# A helical minibinder against 2-C-methyl-D-erythritol 2,4-cyclodiphosphate synthase

Target, from Mesotoga: MRIRVGIGYDIHSIKPGDRGMYLGGVKVSDTFYLVGHSDGDALCHAIVDAILGSTSSGNIGISFPEDEKNRDRRSIEFLMEVAESIRGRWRILNVDAVVVIEKVRLAGFVSSITENVARALGIESEQVNVKPKSGNGSSPGFVQVHAVCLLEKVG

Starting binder, 67 residues: SGGHSDAGIEQMIQHYEAWIEPLESQVERLERLLEEEGDNDEDIKEVIEQLREMIEEFEEMIEALEN

The two are predicted to dock like this:
Amino acid sequence: MRIRVGIGYDIHSIKPGDRGMYLGGVKVSDTFYLVGHSDGDALCHAIVDAILGSTSSGNIGISFPEDEKNRDRRSIEFLMEVAESIRGRWRILNVDAVVVIEKVRLAGFVSSITENVARALGIESEQVNVKPKSGNGSSPGFVQVHAVCLLEKVG
Amino acid sequence: SGGHSDAGIEQMIQHYEAWIEPLESQVERLERLLEEEGDNDEDIKEVIEQLREMIEEFEEMIEALEN
Repeated sequence: MRIRVGIGYDIHSIKPGDRGMYLGGVKVSDTFYLVGHSDGDALCHAIVDAILGSTSSGNIGISFPEDEKNRDRRSIEFLMEVAESIRGRWRILNVDAVVVIEKVRLAGFVSSITENVARALGIESEQVNVKPKSGNGSSPGFVQVHAVCLLEKVG
Repeated sequence: SGGHSDAGIEQMIQHYEAWIEPLESQVERLERLLEEEGDNDEDIKEVIEQLREMIEEFEEMIEALEN
């Protein structure tokens, strides 16, 4: 099939602290952080998972295992690496993600997040759509990300 | 509130809606691409149908929770 759809999901606990909270490689809080082995960037993780799933290339846990090699890596690097891994075989048409988070307001960061994700993937900002949602009490201690991508086979 | 509270049901509905929204965005994008490229790309049509089936499944789950 010339066009494939991929979906990705990630969830991370939110805790108070000064480590910094990162979404799409952008620091969105100085007073909360996301729990994880890396920087806990759920948006990057969900997008990587969506891209890997659409190409039948595995998942984030197989391609970027939680081991000593990946412990100190920023999740934005996983986006760059997955984009490079598909170069010449697949073209990213777009990425669309819903970010459910209640502890931090993302509205002022959406443009920066969009630009940073697009740059890491090597695509244009209008190909990336990040939509924050409050969750209305459904996600009080967590960030959840639902990502969907479309890829086109090159050639 | 039997096995689930009203808040718990609303959380589940919101989770399914969070999937439907980006899937609908993809359908809209592909429909525009069909209009620009001409209405004869069978691969694009097949992906639209796949996305619509996924959306329908999530919508059926929401309807079940509301009844």

The site was mostly a face of the target's β-sheet. The binder's helix 1 ran from the target's G135–S139 loop, across H146, V148 and the charged D96, K131 and K133, to L150. Helix 2 lay along target M1 to I7.

No binder here was made or tested, and all structures and binding effects are predictions. Each design was compared with the parent sequence, the best one up to that point.

## The central strands

The first design combined Q26T and E37R. It was predicted to bind far more strongly than the starting binder, and became the parent sequence. Q26 had hydrogen-bonded to target N94 and the V148 backbone; the shorter threonine gave up those bonds but still rested against V148 and L150. E37 had no steady partner, whereas R37 formed a salt bridge with target E152. Reversing a charge near that glutamate plausibly helped, though neither mutation was tried alone.

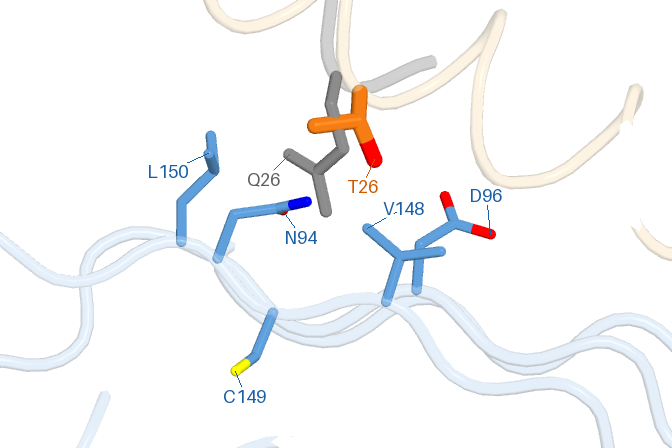
Q26T, with the old side chain in gray, the new in orange, and target residues including N94, V148 and L150 in blue. The close-ups each come from a single predicted structure, whose polar contacts are dashed; the text goes by what most predictions agree on, which may be fewer bonds.

Next to the parent sequence, the W19F variant was predicted to bind worse. The tryptophan had spanned target I7, G8, Y9, H146 and V148, while phenylalanine reached only I7 and H146. An aromatic ring as such was apparently not enough, and this patch seemed to need the breadth of the indole.

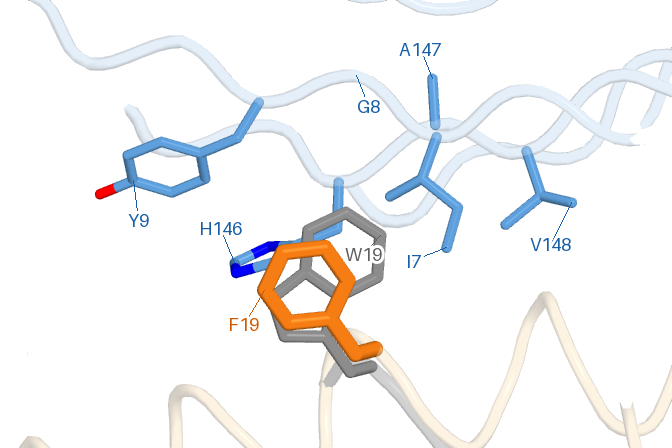
W19F beside target I7, G8, Y9, H146 and V148.

W19G, T26F, E46F and V47M together left the parent sequence with a large advantage in predicted binding. The variant could not be placed reliably on the target, so its contacts were unknown. Glycine removed the indole and tends to weaken helices, while bulkier side chains replaced those touching target V148 and L150, M1, and I3. Losing W19 was a likely contributor, given the W19F result.

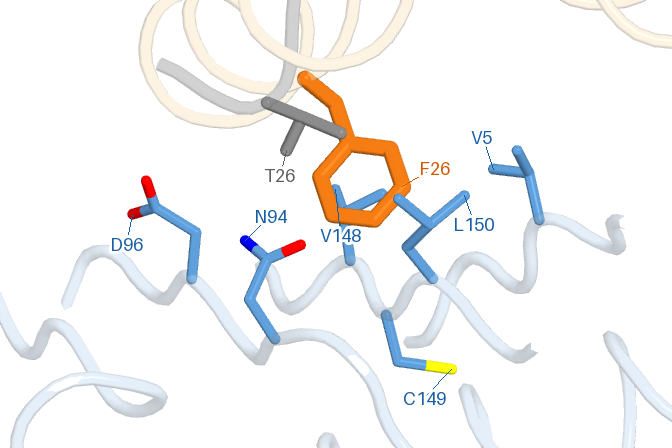
T26F among target N94, D96, V148 and L150.

## Along both helices

A design with Q11R and L33F was expected to bind more weakly than the parent sequence. R11 lay against target S138 as the glutamine had, and F33 pressed on target L93, which the leucine had only grazed. Nearer the center, binder H15 lost its packing on target H146, and binder E21 on target V98. The larger outer side chains may have shifted the helix.

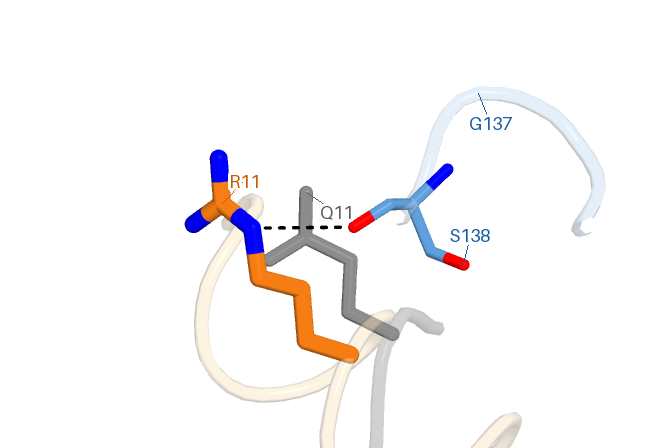
Q11R near target G137 and S138.

Compared with the parent sequence, a variant carrying H15E, W19V, L51I and M54L bound far worse in the prediction. H15 had packed on target Y9 and H146 and hydrogen-bonded to the latter, but E15 touched Q144 instead. V19 kept only H146 from the tryptophan's broad footprint. The helix 2 mutations left their contacts with target V5 and I7 much as before, so suspicion fell on the loss of the rings at 15 and 19.

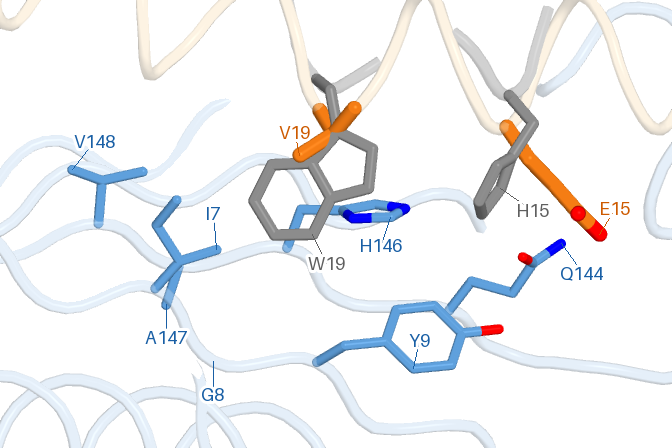
W19V and H15E, with target I7, Y9, Q144, H146 and V148.

For L51E against the parent sequence, predicted binding favored the parent. The glutamate still lay on target V5, and binder D43 lost contact with target M1. A carboxylate beside a valine gives up some hydration without gaining a partner, which probably explained the cost.

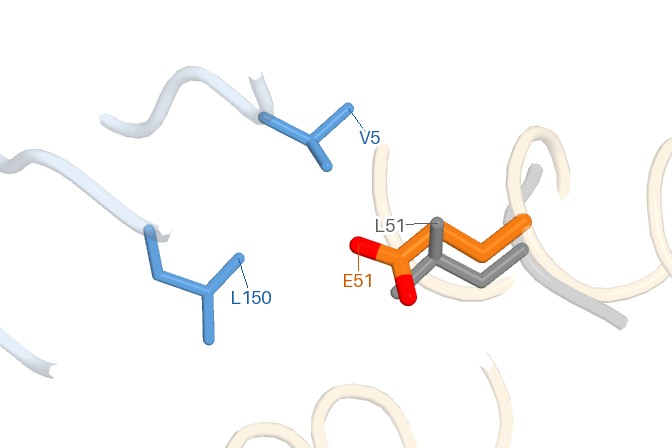
L51E next to target V5 and L150.

E10S, H15L, P22K and R29T gave a binder predicted to bind far more weakly than the parent sequence, with no dependable bound arrangement. E10 had lacked a steady contact, but H15 had met target Y9 and H146, and R29 target N94. P22 had sat on target D96, V98 and V148, where a long, charged lysine might not fit. The loss could not be assigned to any one mutation.

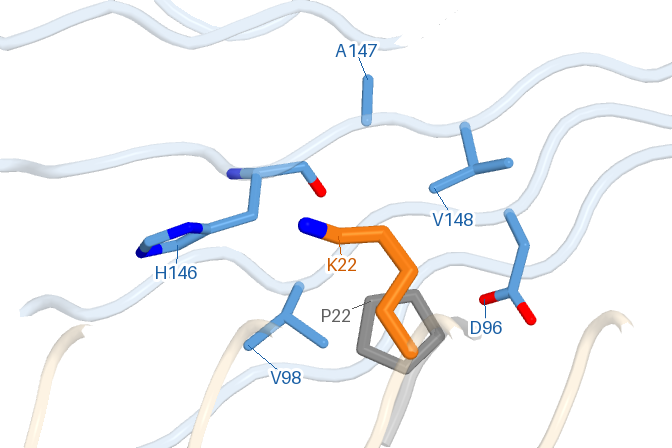
P22K over target D96, V98 and V148.

## Around H146 and the lysines

Relative to the parent sequence, the H15Y and E21M variant was predicted to bind better, and both mutations were carried forward. Y15 kept the packing on target Y9 and H146, and the hydrogen bond to H146 now came from binder W19. M21 gave up the glutamate's salt bridges to target K131 and K133, but lay against both lysines and V98. Lysine has a long hydrocarbon stem that can suit a nonpolar neighbor. The salt bridges were dispensable in this combination, although either mutation could have supplied the gain.

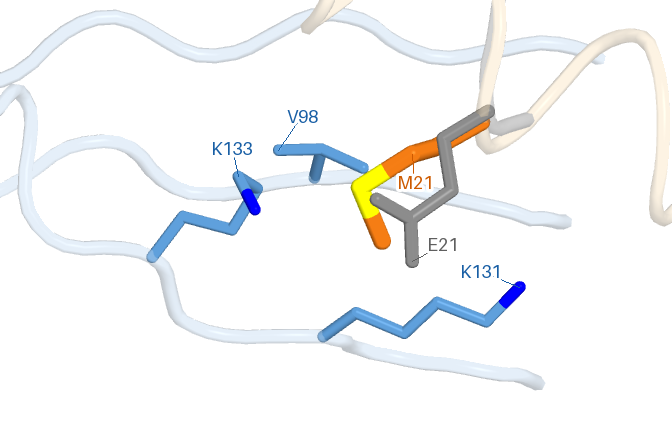
E21M with target V98, K131 and K133.

Q14R with V47A tied with the parent sequence in predicted binding and was not kept. Arginine touched target S138 just as glutamine had, finding no acidic partner. On helix 2, alanine retained target I3 and let go of V5, suggesting that the valine's extra reach mattered little.

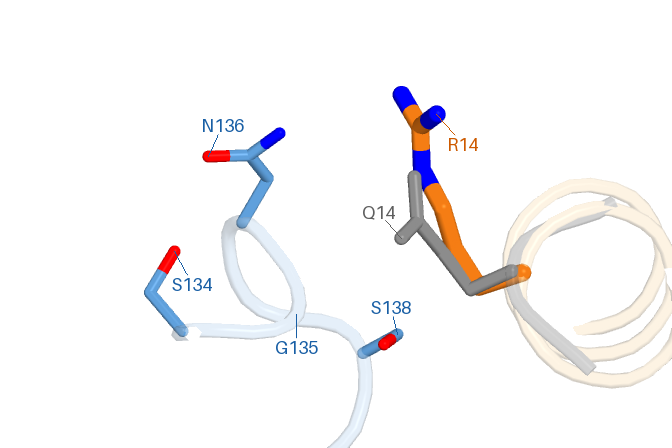
Q14R beside the target segment from S134 to S138.

The S25H binder was expected to bind about as strongly as the parent sequence, which stayed in place. Histidine preserved the serine's hydrogen bond to target D96 and added packing there, while binder E46 and Q50 picked up target N59. The added contacts brought no evident benefit, and either hydrogen-bond donor seemed adequate.

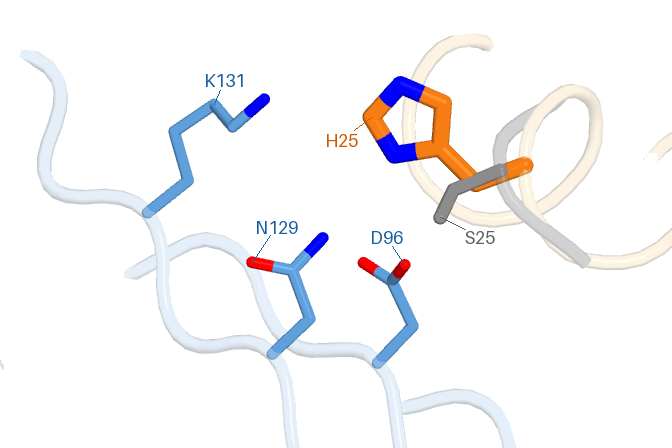
S25H near target D96, N129 and K131.

Beside the parent sequence, the A18M and V47A variant was predicted to bind about equally well, and was set aside. A18 had touched only target H146, whereas methionine also reached V98, V100 and K133. However, binder W19 lost its hydrogen bond to H146, and A47 again lost target V5. Gains and losses may have canceled.

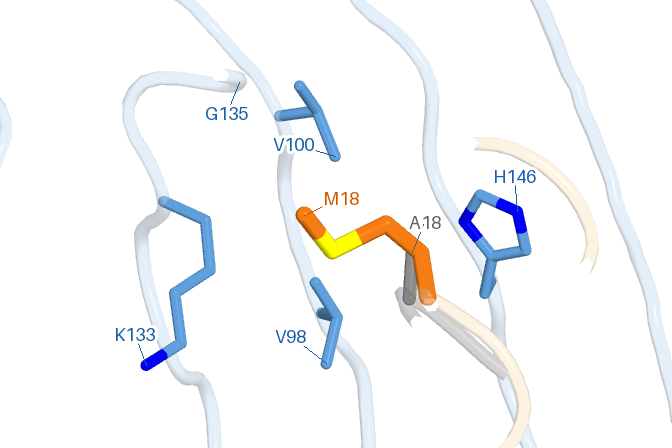
A18M among target V98, V100, K133 and H146.

With Y15G and L33D, the advantage in predicted binding went to the parent sequence by a wide margin. Glycine lost target Y9 and scarcely reached H146, and aspartate gave up the leucine's slight contact with target L93. Binder W19 also lost its hydrogen bond to H146, and binder T26 its packing on target V148. Removing the ring at 15 probably loosened the whole helix, though D33 may have contributed.

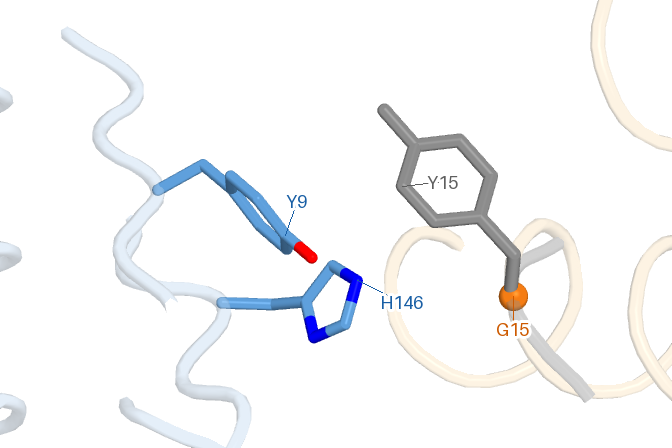
Y15G opposite target Y9 and H146.

## The G135–S139 loop and helix 1

Q14I produced a binder predicted to bind more strongly than the parent sequence, which it replaced. The glutamine had leaned on target S138, but isoleucine settled against V100, K133 and G135. Binder E10 gained a hydrogen bond to target N136, and binder Q11 one to target S139. A compact hydrophobic side chain apparently suited this spot, where arginine had stayed by S138.

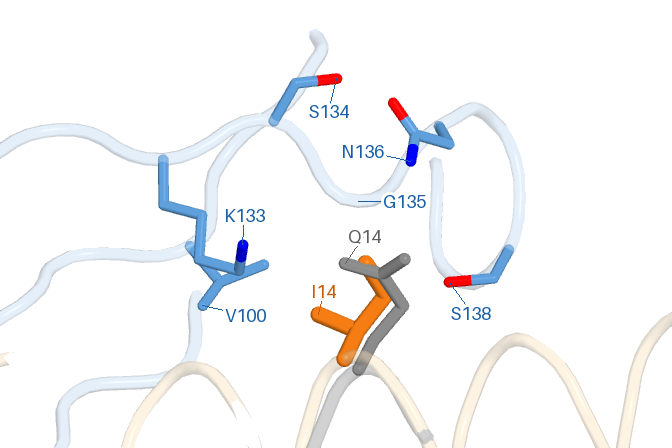
Q14I with target V100, K133, G135 and S138.

Next to that parent sequence, a variant with A7L, P22A, R29K and L30A was predicted to bind better, and became the new parent. L7 packed on target S138, which alanine had only brushed. K29 kept target N94 and added a hydrogen bond to the E126 backbone. A22 made only light contact with target D96, V98 and V148, and A30 with L150, yet binder T26 now hydrogen-bonded to target D96 and binder L33 packed on target L93. Replacing a mid-helix proline may have let the helix sit better, but no design isolated that effect.

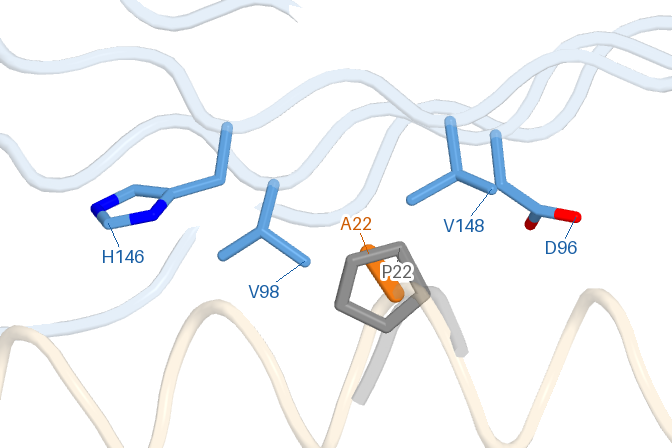
P22A above target D96, V98, H146 and V148.

## Helix 2 and the edges of the site

E10A with V47A was a draw against the parent sequence in predicted binding, so neither was adopted. A10 lost the hydrogen bond to target N136 and most of the contact with S138, while A47 still touched target I3. Neither original side chain appeared essential.

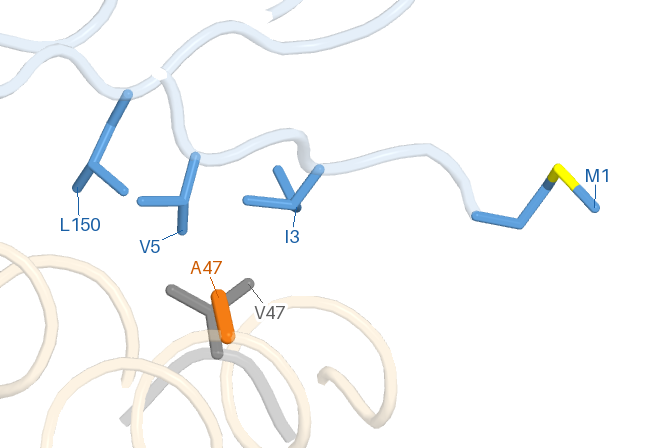
V47A near target M1, I3 and V5.

The E46D design was expected to bind about as strongly as the parent sequence and was not retained. The shorter aspartate no longer held on to target M1, so that contact at the chain's end probably contributed little.

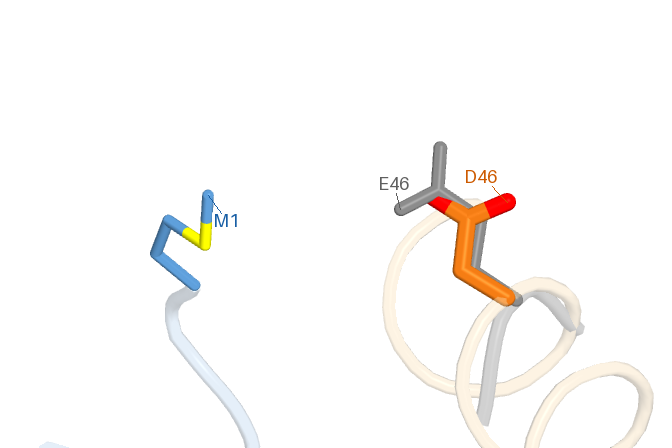
E46D beside target M1.

Compared with the parent sequence, the E10A and L23F variant was predicted to bind about equally well, leaving the parent unchanged. A10 again lost target N136. F23 added target I7 to the leucine's contact with V148, but binder L51 came off target V5. The ring may simply have traded one hydrophobic contact for another.

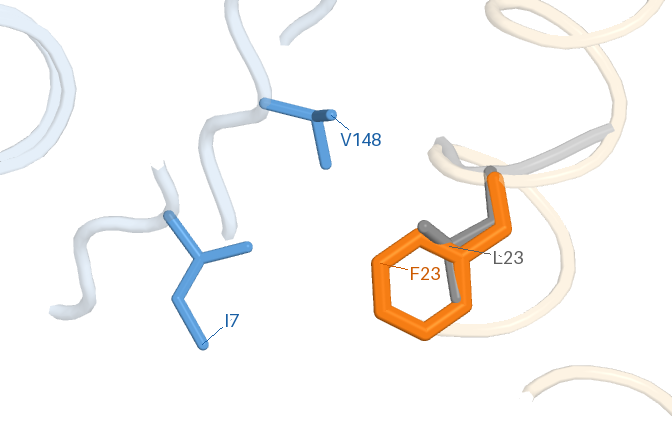
L23F with target I7 and V148.

## What the target wants

The best design overall carried A7L, Q14I, H15Y, E21M, P22A, Q26T, R29K, L30A and E37R. It was predicted to bind far better than the starting binder, with a confidently modelled interface.

Final binder: SGGHSDLGIEQMIIYYEAWIMALESTVEKAERLLEERGDNDEDIKEVIEQLREMIEEFEEMIEALEN

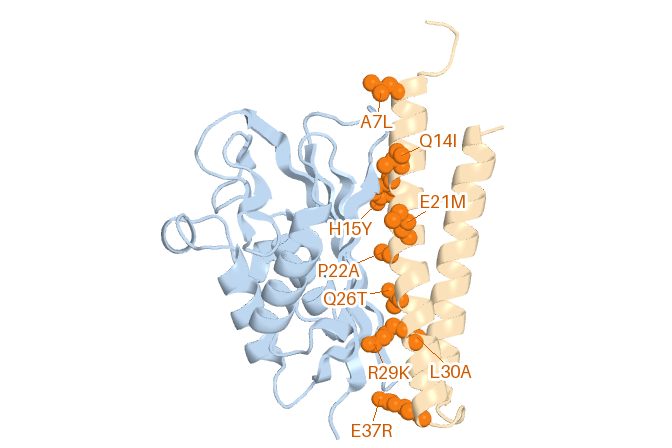
The whole final complex, with the target in pale blue, the binder in pale orange and side chains that differ from the start as orange spheres.

The predictions favored an aromatic center on the binder: tryptophan at 19 across target I7, G8, Y9, H146 and V148, and a ring such as tyrosine at 15 against Y9 and H146. Around it, they favored isoleucine at 14 by target V100 and K133, and leucine at 51 on target V5. A hydrogen-bond donor at 25 served target D96.

Other favored choices emerged only in combination. These were methionine at 21 along the target's lysines, small residues at 22, 26 and 30, leucine at 7 by target S138, lysine at 29 by target N94 and E126, and arginine at 37 opposite target E152.

The predictions argued against shrinking W19 or putting an acid at 51. Every design without a ring at 15 also fared far worse, as did those with phenylalanine at 26 or lysine at 22, though all carried other mutations. Binder positions 10, 46 and 47 tolerated smaller side chains, and extra bulk at 18, 23 or 25 brought no predicted gain in the designs tried.